# Editing a nanobody against an Enterocloster S4 domain protein

Target, an S4 domain protein from Enterocloster: MMKEFLLDWEKDTVEGAIEGLVGMGLVRDAKEFLNLLGRGEVSVEGELLAADDLGGVLYTGDVMKIGQGNFVRFIK

Starting nanobody binder, numbered sequentially: QVQLQESGGGLVQPGGSLRLSCTASESTGSMEAMGWYRQISGKERELVARITFANGRTDYSDSVKGRFTITRDNTKNTVYLQMNSLKRGDTAVYYCNAIIRGEKLRYRIWGQGTQVTVSS

The predicted pose of the binder on its target:
């Protein structure tokens, strides 16, 4: 059962999505998201993200895995 | 590295017109879209117009629909923003941007911005 995240075109980067991910309960807060990212526990379409990917742009159909059990599909 | 060069900003009276240009330093098959954002003083940067290269689709903010038109010239790697019926509320720094497909994610690149001032 995968949640869907409606992206705002003006906040459509990985970093820009963090607030919404927290609001959806997919991660407890921004610090936890950044910790997971630093540990290689965040991926998009199977590609592991790092801190230099925070400015990366998300699109319709992208699936992010957050930690071990949280998934979200982005829609625009 | 692709760089964006903007031109065409300036001072204009309400009701006037300006045409902004943005040229990419090279053509690349990884470029997926170009567009314009603006930053009104004291506010966050907002979308004005975008053109998606694969299908030519254009998108506009509601505040500019019917007044602004984005077009593309593939032969020159350039997009234009025709701004008609300008209002004082359109005063802002206008930034060109492009969306480029990277190895993992897409990323934006930005121009340096050009000032548009609508004042009588």
């Amino acid at each position: 059962m995968m949640k869907e995240f409606l992206l705002d075109w003006e906040k459509d980067t990985v970093e820009g999505a963090i607030e919404g991910l927290v609001g959806m309960g997919l991660v407890r807060d921004a610090k936890e998201f950044l910790n997971l990212l630093g540990r290689g526990e965040v991926s998009v379409e199977g590609e592991l993200l790092a801190a230099d990917d925070l400015g990366g742009v998300l699109y319709t159909g992208d699936v992010m895995k957050i930690g071990q059990g949280n998934f979200v599909r982005f829609i625009k | 590295q692709v760089q964006l060069q903007e031109s065409g900003g300036g001072l204009v009276q309400p009701g006037g017109s300006l045409r902004l240009s943005c040229t990419a330093s090279e053509s690349t098959g990884s470029m997926e879209a170009m567009g314009w954002y603006r930053q009104i003083s004291g506010k966050e940067r907002e979308l004005v117009a975008r053109i998606t290269f694969a299908n030519g689709r254009t998108d506009y903010s509601d505040s500019v629909k019917g007044r602004f038109t984005i077009t593309r010239d593939n032969t020159k790697n350039t997009v234009y923003l025709q701004m008609n019926s300008l209002k004082r509320g359109d005063t802002a720094v206008y930034y060109c941007n492009a969306i480029i497909r990277g190895e993992k994610l897409r990323y934006r690149i930005w121009g340096q911005g050009t000032q548009v001032t609508v004042s009588s």

All structures and binding changes here are computed predictions, not measurements.

## Step 1: Leu105Asp

Q: Is the binder expected to keep, gain or lose binding with Leu105Asp?

A: It likely loses binding, so the starting design remains the parent. Leu105, in the binder's CDR3 loop, rests against target Val44, Leu49 and Gly56. With aspartate, no reliable pose emerges, plausibly because burying a charge in this nonpolar patch is costly.

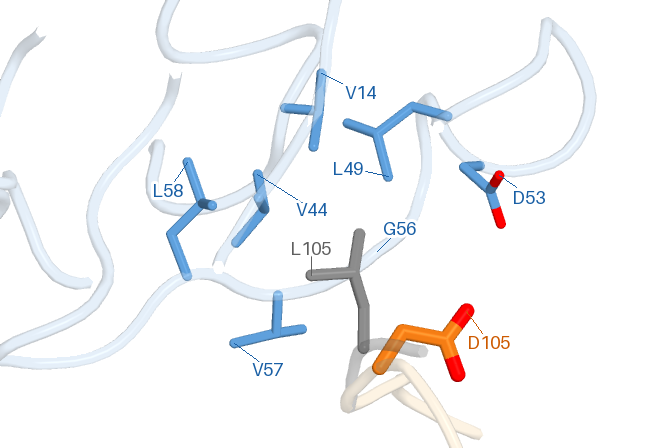
Leu105Asp laid onto the parent's pose, with the old side chain gray, the new one orange, and target residues including Val44, Leu49 and Gly56 blue. The close-ups each come from a single predicted structure, whose polar contacts are dashed; only those that persist from model to model count as bonds in the text.

## Step 2: Leu105His/Arg106Lys

Q: Does Leu105His/Arg106Lys give the target a stronger partner than the parent?

A: No, a weaker one is predicted. Binder Arg106 forms a backbone-to-backbone hydrogen bond with target Val57 and lies against target Tyr59. Lysine keeps its charge, while histidine makes position 105 more polar. The variant's placement is uncertain, and neither edit can be blamed alone.

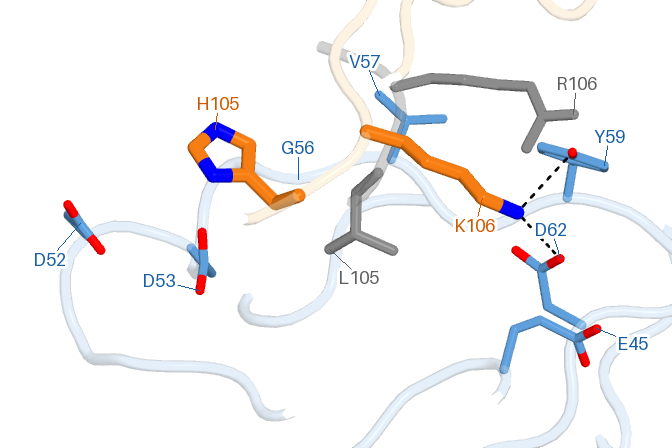
Leu105His/Arg106Lys near target Asp53, Gly56, Val57 and Tyr59.

## Step 3: Tyr107Asn/Arg108Leu

Q: What happens to binding with Tyr107Asn/Arg108Leu?

A: It likely goes down. In CDR3, Tyr107 only grazes target Val57, whereas Arg108 forms a salt bridge with target Asp12, despite the nearby positive charge of target Lys76. Leucine cannot make that bridge, which may help explain why the variant finds no convincing pose.

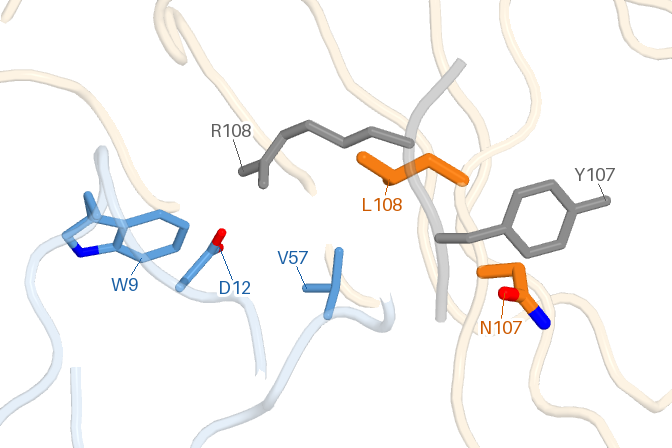
Tyr107Asn/Arg108Leu near target Trp9, Asp12 and Val57.

## Step 4: Leu105Lys/Tyr107Ser

Q: Does the Leu105Lys/Tyr107Ser variant hold the target more tightly?

A: Seemingly not; its predicted grip loosens. Lysine brings a charge to where leucine meets target Val44 and Leu49, and serine removes a ring at the interface's edge. The charge is a plausible cause, but the edits come together and the pose is unresolved.

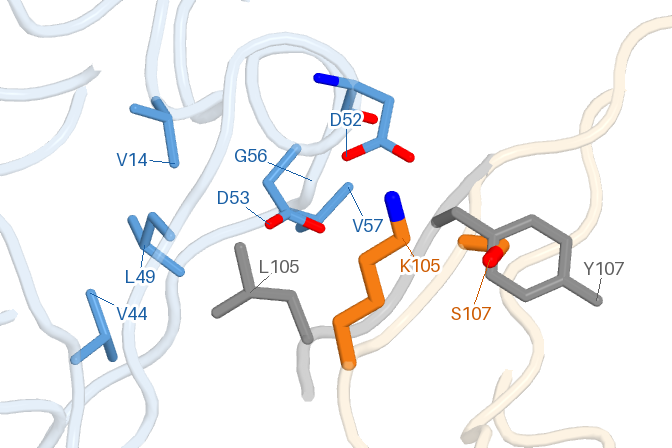
Leu105Lys/Tyr107Ser laid onto the parent's pose, near target Val44, Leu49 and Val57.

## Step 5: Arg106Val

Q: Does Arg106Val tighten the hold on the target?

A: Seemingly not; the modelled hold weakens. Valine could in principle keep the backbone bond to target Val57, yet the variant cannot be placed reliably. Its short, branched side chain may cover target Tyr59 less well than arginine does.

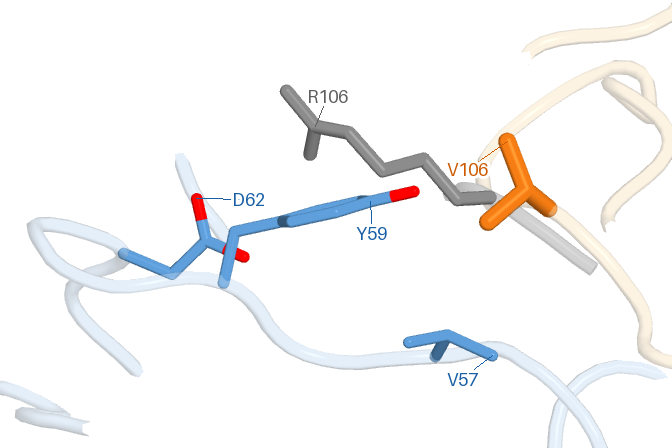
Arg106Val near target Val57, Tyr59 and Asp62.

## Step 6: Glu32Asn

Q: Is Glu32Asn expected to keep, gain or lose binding?

A: It likely gains a great deal, and this variant becomes the parent. In CDR1, Glu32 hardly reaches target Tyr59, whereas Asn32 packs against it and makes a backbone hydrogen bond to it. A shorter, neutral side chain may sit more easily against this acidic target.

Elsewhere, binder Ala33 now meets target Trp9. Framework Tyr37 packs against and hydrogen-bonds to target Glu10, which loses its bond to the backbone of binder Leu47.

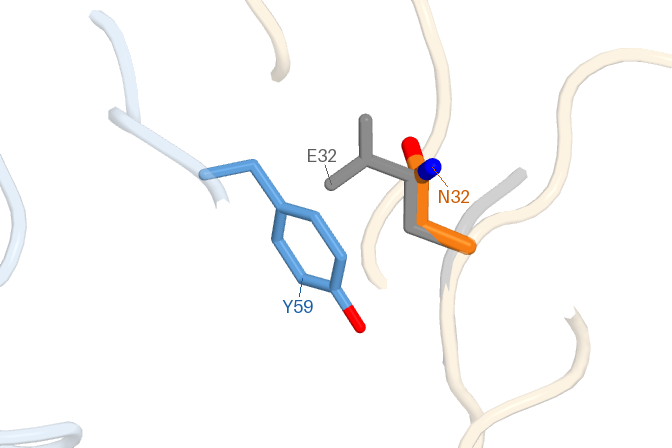
Glu32Asn beside target Tyr59, with the old binder laid onto the new pose.

## Step 7: Arg57Asp

Q: Does Arg57Asp give the target a stronger partner?

A: No, a far weaker one is predicted. In CDR2, Arg57 only brushes target Lys76, yet with aspartate there is no dependable pose. So slight a contact does not explain the size of the loss.

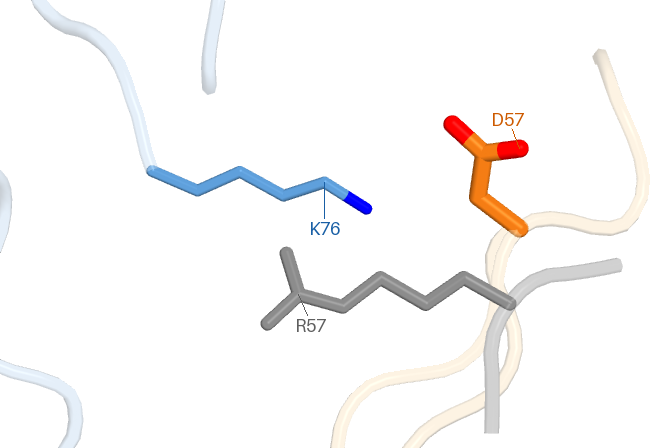
Arg57Asp beside target Lys76.

## Step 8: Leu105Thr

Q: What happens to binding with Leu105Thr?

A: It likely drops sharply. Threonine is uncharged, but shorter and more polar than leucine, and the binder's placement becomes uncertain. The patch at target Val44, Leu49 and Gly56 appears to need nonpolar bulk as well as neutrality.

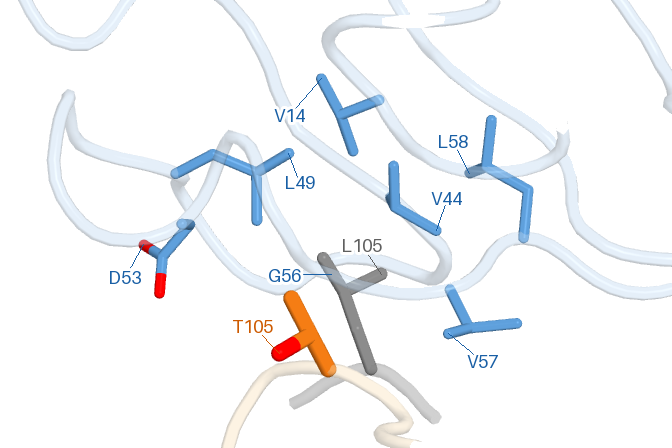
Leu105Thr near target Val14, Val44, Leu49 and Gly56.

## Step 9: Arg106Tyr/Tyr107Asp

Q: Does Arg106Tyr/Tyr107Asp make a better binder?

A: No, a far worse one is predicted. In this parent, Arg106 lies against target Val57 and Tyr59 and forms a salt bridge with target Asp62. Tyrosine gives up that charge, while aspartate adds a negative one near target Val57. Either could contribute, and no clear pose emerges.

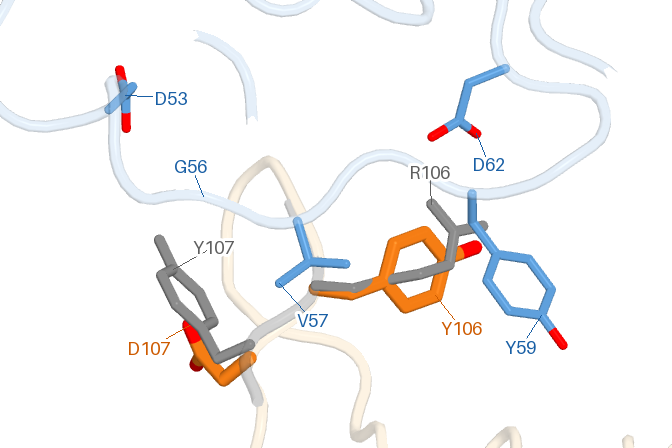
Arg106Tyr/Tyr107Asp near target Val57, Tyr59 and Asp62.

## Step 10: Thr52Ile/Ile99Leu

Q: Does the Thr52Ile/Ile99Leu variant hold on more tightly?

A: Seemingly not; its predicted grip loosens greatly. Thr52 in CDR2 only skims target Trp9 and Tyr59, while Ile99 in CDR3 nestles against both and target Val57. Leucine's different branching may spoil that fit, but the pose is uncertain and neither edit is tested alone.

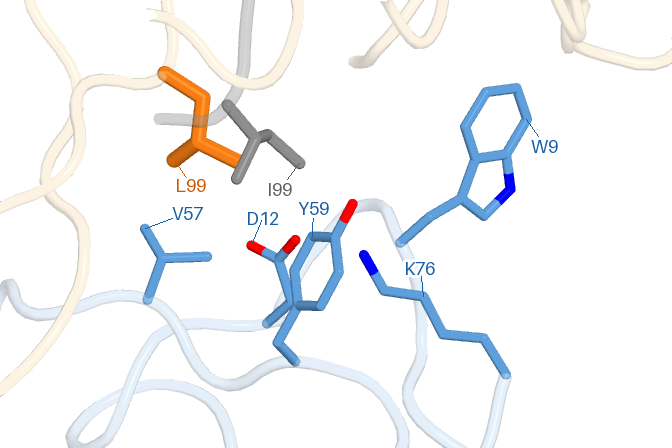
Ile99Leu near target Trp9, Val57 and Tyr59.

## Step 11: Leu105Gly

Q: Is Leu105Gly expected to keep, gain or lose binding?

A: It likely loses a great deal. Glycine leaves no side chain to cover target Val44, Leu49 and Gly56, and may make the loop floppier. The lack of a credible pose again suggests that leucine acts as an anchor.

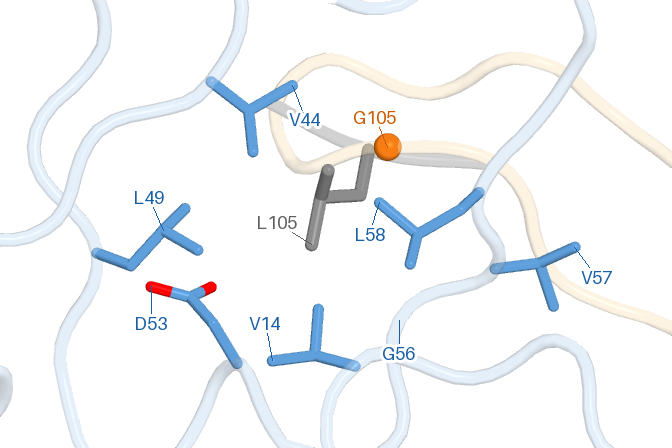
Leu105Gly laid onto the parent's pose, near target Val44, Leu49 and Gly56.

## Step 12: Ile99Phe

Q: Does Ile99Phe give the target a stronger partner?

A: No, a much weaker one is predicted, with no trustworthy pose. Phenylalanine is hydrophobic too, but its ring may not fit where isoleucine meets target Trp9, Val57 and Tyr59. Shape seems to matter here.

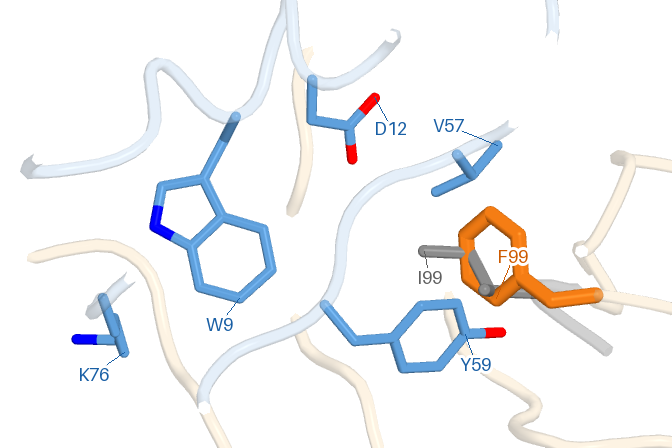
Ile99Phe near target Trp9, Val57 and Tyr59.

## Step 13: Thr52Leu/Asn55Asp

Q: What happens to binding with Thr52Leu/Asn55Asp?

A: It likely goes up, and both CDR2 edits carry forward. Leu52 presses against target Trp9, which threonine scarcely reaches, while binder position 55 makes no lasting contact before or after. Binder Arg50 gains a salt bridge with target Glu10, and binder Ala33 leaves target Trp9. Covering the tryptophan ring is a plausible benefit, though the edits are not separated.

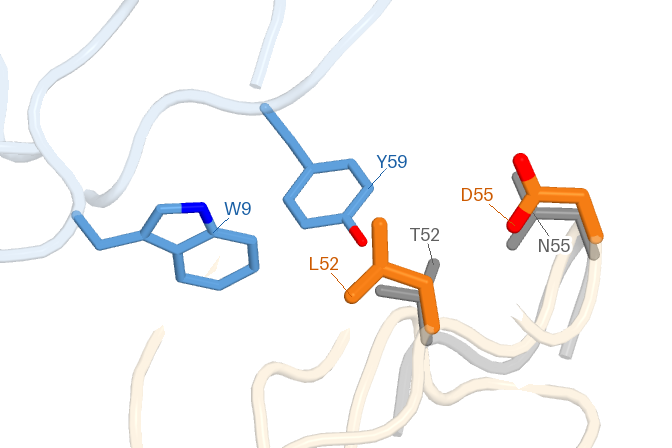
Thr52Leu/Asn55Asp with target Trp9 and Tyr59.

## Step 14: Arg50Glu/Leu52Val

Q: Does Arg50Glu/Leu52Val make a better binder?

A: No, a worse one is predicted. Both CDR2 positions still touch target Trp9, but the salt bridge to target Glu10 disappears. Binder Tyr37 also leaves Glu10 for the backbone of Trp9, while binder Leu47 picks up both. Placing like charges together probably hurts, and the smaller valine may contribute.

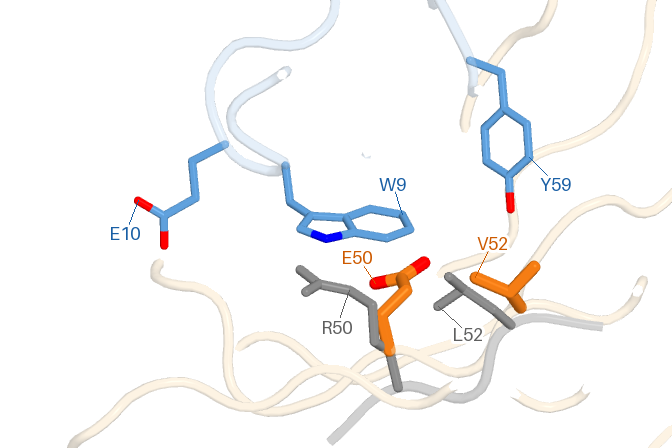
Arg50Glu/Leu52Val near target Trp9, Glu10 and Tyr59.

## Step 15: Arg57Asp

Q: On the present parent, does Arg57Asp tighten the hold?

A: Seemingly not; the computed grip is far looser. Binder Arg57 now hydrogen-bonds to the backbone of target Lys76, whereas aspartate merely rests against that residue. Binder Tyr37 and Arg50 also lose target Glu10, despite new contacts from binder Ala33, Tyr37 and Leu47. Considering step 7 too, a negative charge here may suit this acidic target poorly.

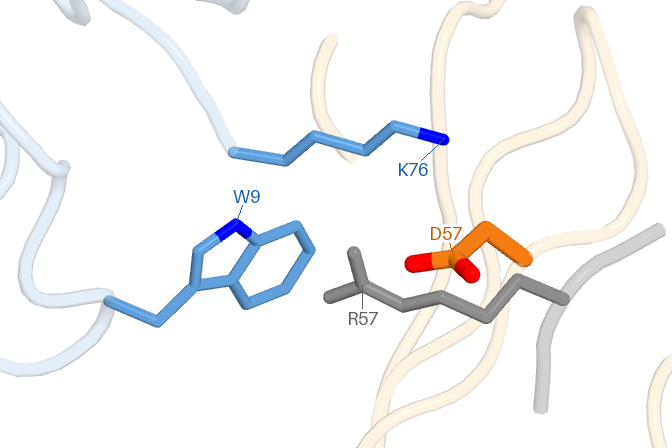
Arg57Asp with target Trp9 and Lys76.

## Step 16: Asn32Phe/Arg108Asn

Q: Is Asn32Phe/Arg108Asn expected to keep, gain or lose binding?

A: It likely loses heavily. Binder Phe32 still touches target Tyr59 but lacks the backbone hydrogen bond, and binder Asn108 has no salt bridge to target Asp12. The pose shifts, with binder Arg50 switching from target Glu10 to Asp12 and binder Tyr37 letting go of Glu10. Either edit could drive this.

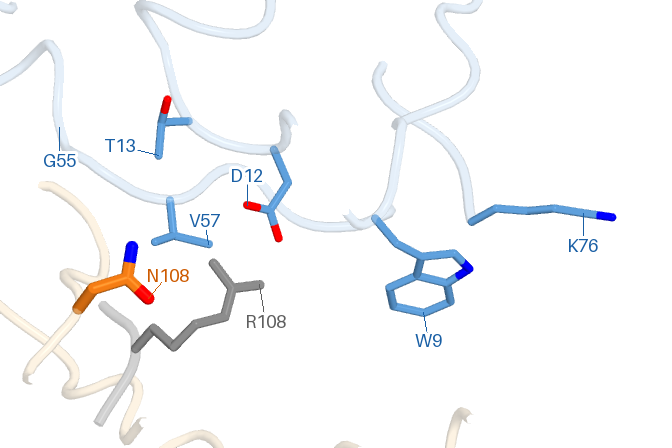
Arg108Asn near target Asp12, Thr13, Gly55 and Val57.

## Step 17: Ile99Val/Arg106Glu

Q: Does Ile99Val/Arg106Glu give the target a stronger partner?

A: No, a far weaker one is expected. Valine trims the side chain facing target Trp9, Val57 and Tyr59, and glutamate could repel target Asp62, arginine's former partner. Without a settled pose, both explanations remain tentative.

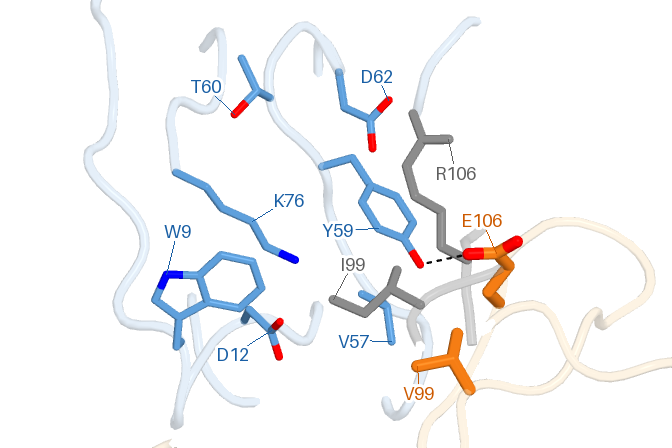
Ile99Val/Arg106Glu near target Trp9, Val57, Tyr59 and Asp62.

## Step 18: Met31Ile/Arg106His

Q: What happens to binding with Met31Ile/Arg106His?

A: It likely goes up, and both edits are kept. Binder His106 retains the backbone bond to target Val57 and the packing against Val57 and Tyr59. It also reaches target Leu58 and replaces the salt bridge to target Asp62 with a hydrogen bond, so a full positive charge seems unnecessary.

Binder Ala33, Lys104 and Leu105 gain contacts with target Trp9, Leu49 and Val14, respectively. Position 31 in CDR1 has no lasting contact in either form, but could help indirectly.

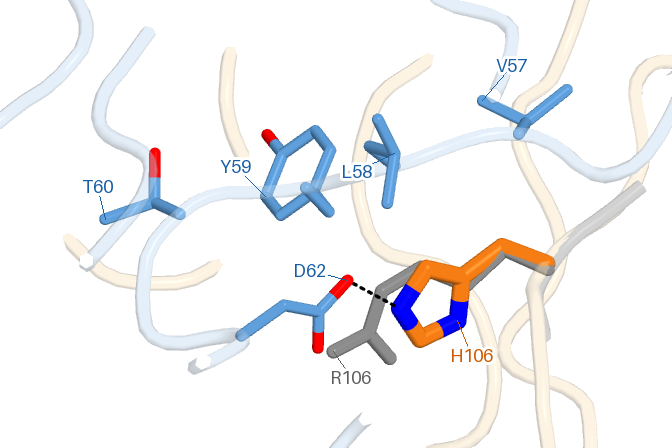
Arg106His near target Val57, Leu58, Tyr59 and Asp62.

## What this target wants from a binder

The best design carries Met31Ile/Glu32Asn/Thr52Leu/Asn55Asp/Arg106His and is predicted to bind far better than the start, with a confidently modelled interface.

Its sequence: QVQLQESGGGLVQPGGSLRLSCTASESTGSINAMGWYRQISGKERELVARILFADGRTDYSDSVKGRFTITRDNTKNTVYLQMNSLKRGDTAVYYCNAIIRGEKLHYRIWGQGTQVTVSS

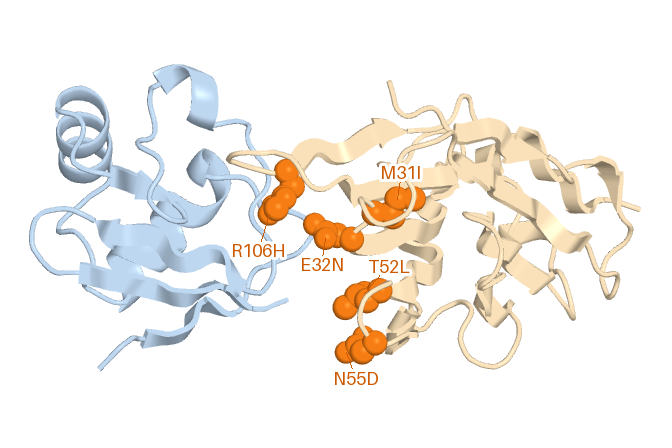
The final complex, with the target pale blue, the binder pale orange and side chains that differ from the start as orange spheres.

The predictions favor aliphatic side chains of the right shape on two patches. Binder Leu105 covers target Val14, Val44, Leu49 and Gly56. Binder Ile99 fits against target Trp9, Val57 and Tyr59, with binder Ala33 and Leu52 also covering the tryptophan.

Around these, they favor polar partners: binder Asn32 at target Tyr59, and binder His106 pairing with the backbone of target Val57 while bonding to target Asp62. Binder Arg50, Lys104 and Arg108 balance target Glu10, Asp53 and Asp12, respectively. Binder Tyr37 and Arg57 add hydrogen bonds to target Glu10 and the backbone of target Lys76. Binder Ala33, Tyr37 and Lys104 are never edited, so their roles rest on modelled contacts alone.

In the binder, the predictions disfavor charged, polar or tiny residues at 105, phenylalanine at 99, valine at 106, and acidic residues at 32 or 57. Replacing Arg50 or Arg108 also looks unfavorable, though that evidence comes only from paired edits.